User: How can a small helical protein cover a patch of aromatic rings and leucines while also satisfying the charged side chains around it? The target is the antirestriction protein ArdA from Eubacteriales, possibly just one domain of it.

Target sequence: MDAESNDYRITEMELPFAEEVDEDTTVDRLNDFYYTYESLPADLKEDYGELMCHFTSLEELHQHRHDIIHYSWCKNMADVAKHLLDNDPAFAELDERLARYFDFEAYGQYLDDNGKFIETEHGIYELP

Starting minibinder: QASTAAFYFGFLFRAIEERLQKLLRSSKDQDEKDELRELMSSLKEFYEKYGGYDAFAEFLKKFNQ

Advisor: It has to bury nonpolar surface without crowding it or leaving polar groups unpaired. Every structure and binding outcome here is a computational estimate, and none has been measured.

Initially, binder helix 1 lies along the target's Y101, F102, Y107 and Y110, while helix 2 meets its A90, E93, L94, R97 and L98. Every swap is in the binder, and each variant is compared with the parent, the best design so far.

User: What does L39→W/F46→Y/Y50→M do to helix 2?

Advisor: It makes a poorer predicted binder, with no reliable placement on the target. In the parent, L39 touches the target's R97 and L98, and F46 and Y50 share A90 and E93. Methionine cannot replace Y50's hydrogen bond to E93, though any of the swaps could be responsible.

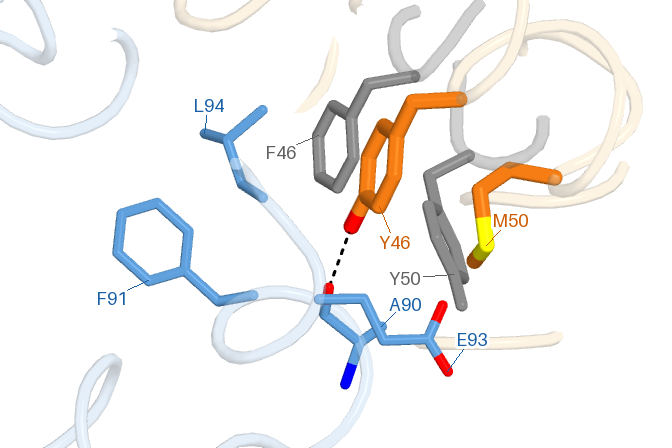
F46→Y and Y50→M near A90, F91, E93 and L94, with old side chains gray, new ones orange and target residues blue. The close-ups each come from a single predicted structure, whose polar contacts are dashed; the text goes by what most predictions agree on, which may be fewer bonds.

User: What about L23→Y, in helix 1?

Advisor: This is a poorer predicted binder, and its position is uncertain. L23 rests against the target's Y101, where a longer, rigid ring may not fit as leucine does.

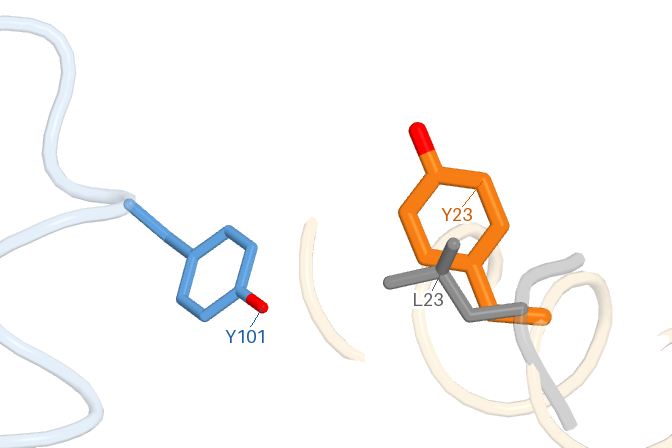
L23→Y beside target Y101, with the variant laid onto the parent's pose.

User: And A5→V/E35→N?

Advisor: The pair gives a poorer predicted binder with no dependable pose. A5, in helix 1, only grazes the target's Y110, while E35, in helix 2, forms a salt bridge with R97. Losing that charge may matter, as may valine's branching.

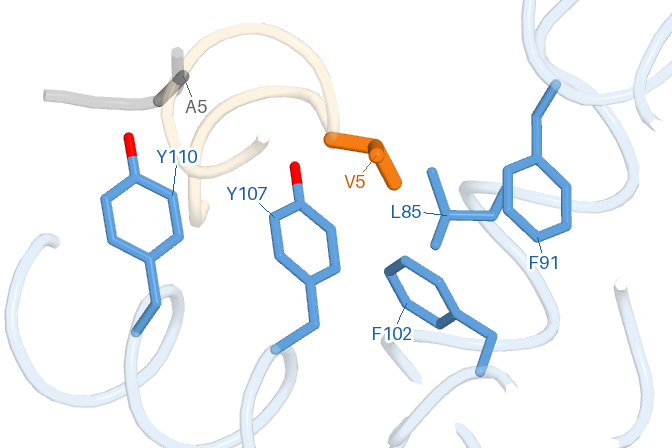
A5→V near target Y107 and Y110, superimposed on the parent's pose.

User: How does L12→Y fare in the middle of helix 1?

Advisor: It is a poorer predicted binder, with no clear docking position. L12 sits against the target's F102 and Y107. One possible reason is that tyrosine brings a hydroxyl into nonpolar surroundings, where it is costly to bury.

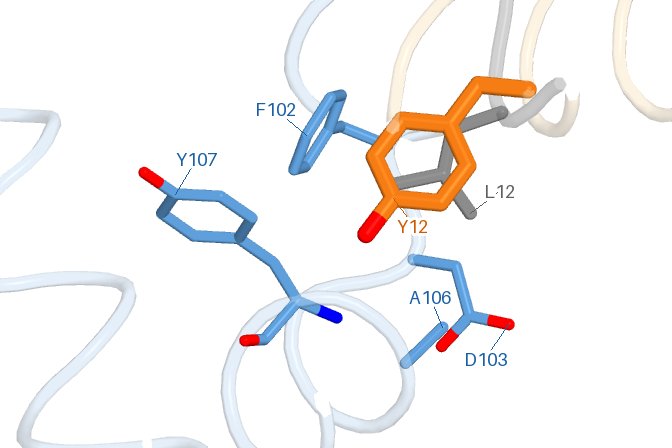
L12→Y near target F102 and Y107, overlaid on the parent's pose.

User: What comes of Y8→F/I16→V/F63→R?

Advisor: A better predicted binder, which becomes the parent. In helix 1, F8 touches the target's Y107 as well as Y110, and the smaller V16 still meets Y101 and F102. In helix 3, R63 forms a salt bridge with target D88, where F63 had no lasting contact. Binder Y50 loses its hydrogen bond to E93, but the added packing and charge pairing plausibly outweigh that. No swap can be credited alone.

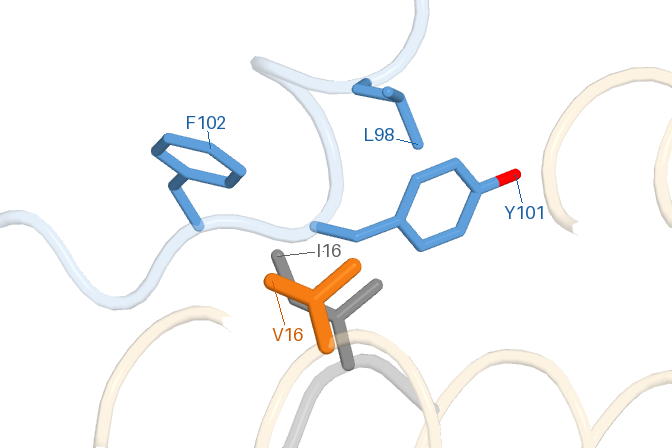
I16→V beside target L98, Y101 and F102.

User: Next is T4→F/F46→V.

Advisor: That yields a poorer predicted binder. F4 reaches the target's Y110 and L111, where threonine only brushed Y110, but V46 keeps E93 and L94 while losing F91. The binder shifts, and its F56 also leaves F91 as the R63–D88 bridge breaks. The new ring apparently cannot offset these losses.

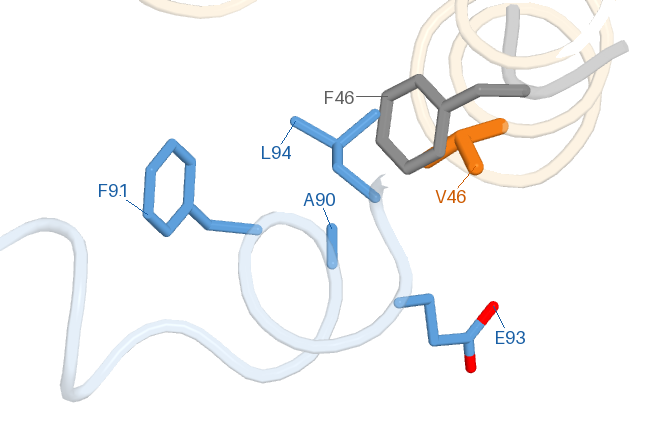
F46→V near target A90, F91, E93 and L94.

User: How about F8→V/L23→M/F46→I?

Advisor: The result is a poorer predicted binder that cannot be placed reliably. The parent's F8 lies on target Y107 and Y110, L23 on Y101, and F46 on F91, E93 and L94. The replacements remain hydrophobic, so lost ring surface or altered shape may be the trouble.

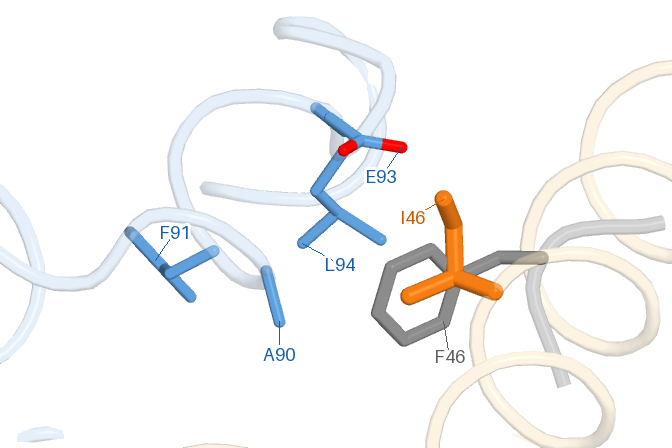
F46→I near target F91, E93 and L94.

User: What happens with L23→Y/E38→R/L60→K?

Advisor: This variant is a much poorer predicted binder, lacking a trustworthy pose. L23→Y was already unfavorable alone. Arginine at 38 replaces a salt bridge to the target's R97 with likely repulsion, and K60 puts a charge in helix 3 where leucine skimmed target A90 and F91.

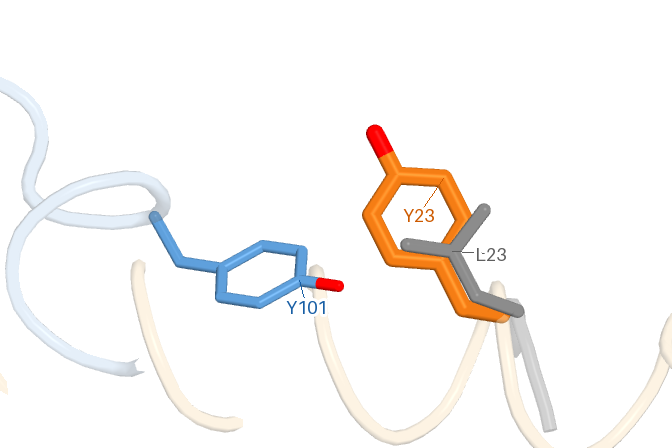
L23→Y next to target Y101.

User: And A5→S by itself?

Advisor: It produces a better predicted binder and is carried forward. Serine hydrogen-bonds to the target's Y110, which alanine hardly reached. Nearby, binder T4 gains packing and a hydrogen bond with Y107, and A2 gains a backbone hydrogen bond with E126. A small polar group seems to help seat this end of helix 1.

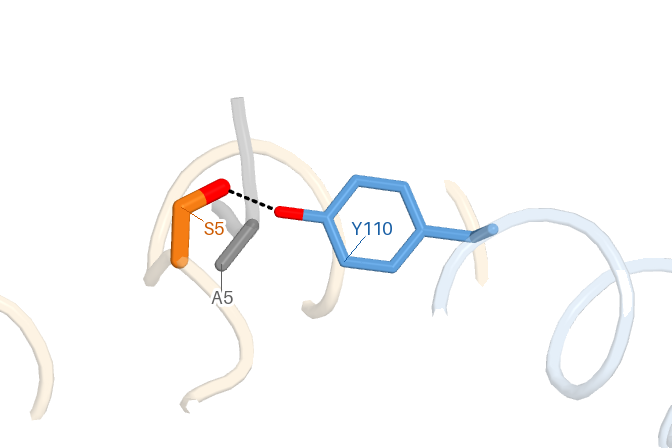
A5→S beside target Y110.

User: What does A2→I/F9→I/E38→D change?

Advisor: It is about as good a predicted binder as the parent, which stays. I9 keeps the target's F91 and Y107, and D38 keeps the bridge to R97, suggesting that both positions tolerate a smaller side chain of similar chemistry. I2 loses alanine's contacts with F117 and E126, and binder T4 leaves Y107, while L60 gains F91.

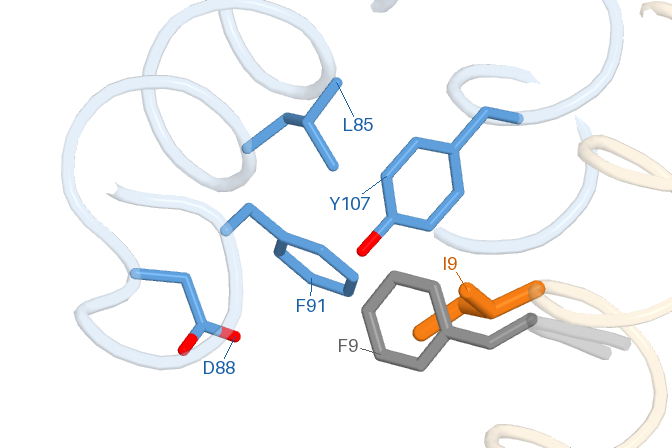
F9→I among target L85, D88, F91 and Y107.

User: Where does F46→Y/L60→W land?

Advisor: It comes out as a poorer predicted binder. Y46 hydrogen-bonds to the backbone of target A90 but gives up F91, and W60 loses even leucine's faint contact. Binder Y50 regains its bond to E93, yet A2 and T4 lose theirs to E126 and Y107. A new hydrogen bond evidently does not guarantee a net gain.

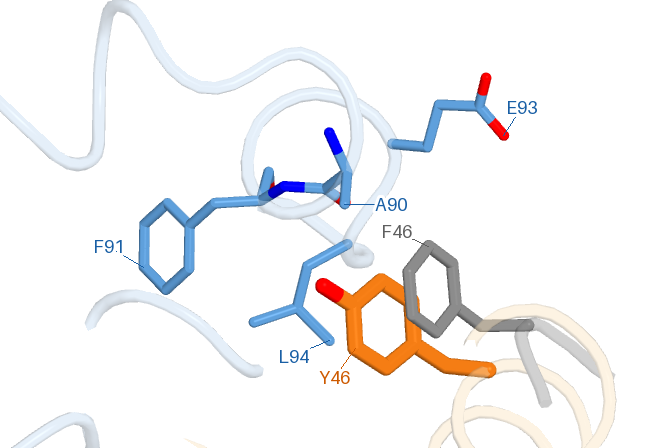
F46→Y near target A90, F91, E93 and L94.

User: And F8→Y/E35→A?

Advisor: Together they make a far poorer predicted binder, with its placement unresolved. Y8 restores a hydroxyl beside the target's Y107 and Y110, and A35 removes a salt bridge, made in this parent with R100. The starting design docks with Y8, which casts suspicion on the lost acid without isolating it.

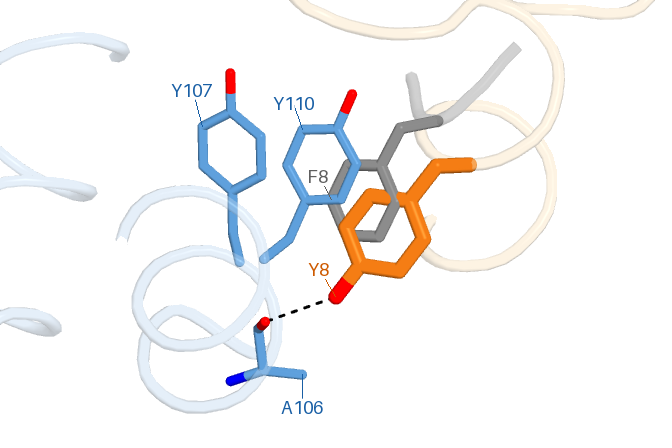
F8→Y near target A106, Y107 and Y110.

User: What about T4→R/F8→L/R19→D, all in helix 1?

Advisor: This is a much poorer predicted binder. The pose shifts: R4 trades the target's Y107 and Y110 for L111 and a salt bridge to E126, and L8 moves from Y110 toward L85, F91 and F102. D19 scarcely reaches Y101, which arginine lay against, and binder F9 and F13 lose Y107 and F91 respectively. These losses may contribute, but the contacts do not explain so large a drop.

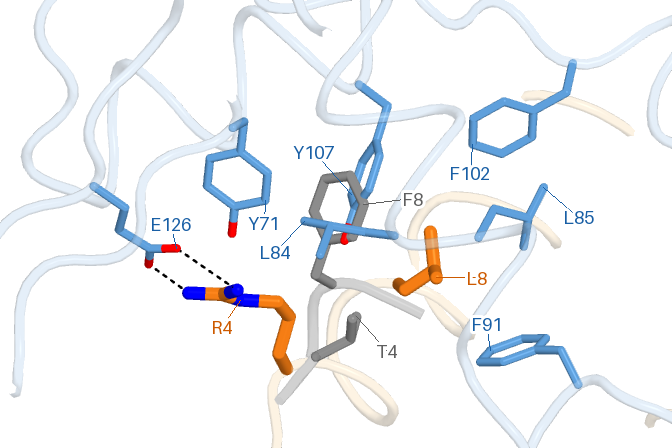
F8→L and T4→R near target L85, F91, F102, Y107 and E126, with the old binder laid onto the new pose.

User: How does L12→E/L43→V/R63→Q do?

Advisor: The outcome is a far poorer predicted binder. E12 retains the target's F102 but loses Y107, and a carboxylate probably suits that nonpolar site badly. V43 still touches L98, whereas neutral Q63 drops the bridge to D88. The binder shifts, and its A2 and T4 lose their hydrogen bonds.

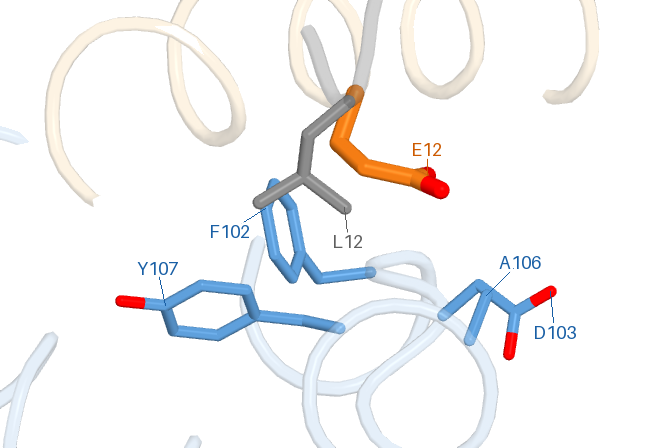
L12→E near target F102, D103, A106 and Y107.

User: What is the effect of T4→R/L12→F?

Advisor: The variant is a far better predicted binder and takes over as parent. In a shifted pose, F12 leaves Y107 and nestles among the target's L85, F91, L94, L98, A99 and F102. R4 exchanges its tyrosine contacts for a salt bridge to E126. Binder S5 now hydrogen-bonds to D88, and F7 covers Y107 and Y110.

The R4 bridge also appeared in a much poorer predicted binder, so it cannot ensure a gain. Filling the hydrophobic pocket is the likelier explanation, and it fits the results with tyrosine and glutamate at 12, although L12→F is not tested alone.

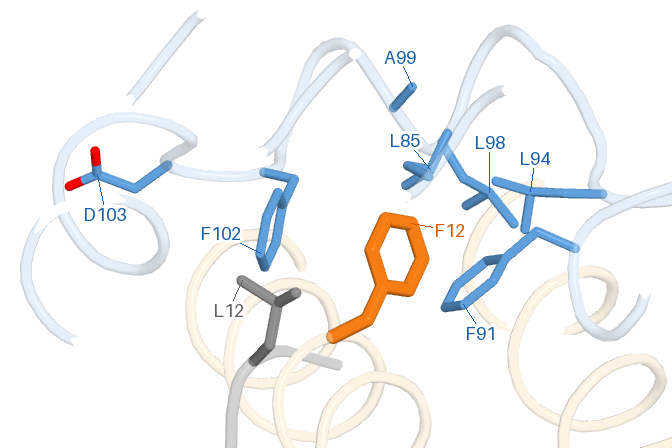
L12→F among target L85, F91, L94, L98, A99 and F102.

User: And F9→I/F11→Y/F46→W?

Advisor: These give a better predicted binder, and all are kept. I9 adds the target's A90 to its F91 contact, and Y11 stays on F102 and Y107. W46 holds F91 and L94 while donating a hydrogen bond to the A90 backbone. Binder Y50 gains A90, though S42 loses its bond to D95. Tryptophan may help by offering that backbone bond without surrendering F91, as tyrosine did, but the swaps share the credit.

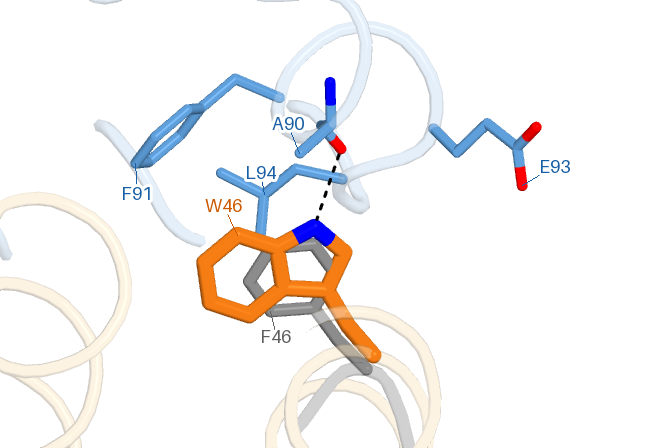
F46→W near target A90, F91, E93 and L94.

User: Which design is best overall?

Advisor: The one just described, which carries T4→R/A5→S/Y8→F/F9→I/F11→Y/L12→F/I16→V/F46→W/F63→R. It is a far better predicted binder than the starting design, and its interface is modelled with confidence.

Final sequence: QASRSAFFIGYFFRAVEERLQKLLRSSKDQDEKDELRELMSSLKEWYEKYGGYDAFAEFLKKRNQ

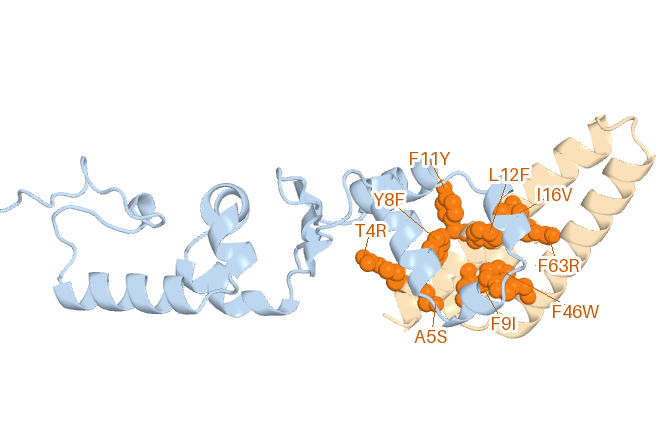
The final complex, with the target pale blue, the binder pale orange and side chains that differ from the start as orange spheres.

User: So what does this target want from a binder?

Advisor: The predictions favor a nonpolar center, with phenylalanines at binder positions 8 and 12 against the target's L85, F91 and F102. Binder F7 and Y11 add rings over Y107, while V16, R19, L20 and L23 line Y101. On helix 2, L39 and L43 cover the target's L98, and a large aromatic at 46 meets F91 and L94, with tryptophan also bonding to the A90 backbone.

At the rim they favor complementary polar groups: binder R4 for target E126, a small hydroxyl at 5 for D88, acids at 35 and 38 for R97, and K49 and Y50 for E93. R63's earlier bridge is absent from the final interface.

The predictions disfavor tyrosine at 12 or 23, each tested alone. Less certainly, since the swaps came in groups, they argue against a charge at 12, smaller aliphatic residues at 8 or 46, aspartate at 19, and removing or reversing the negative charge at 35 or 38.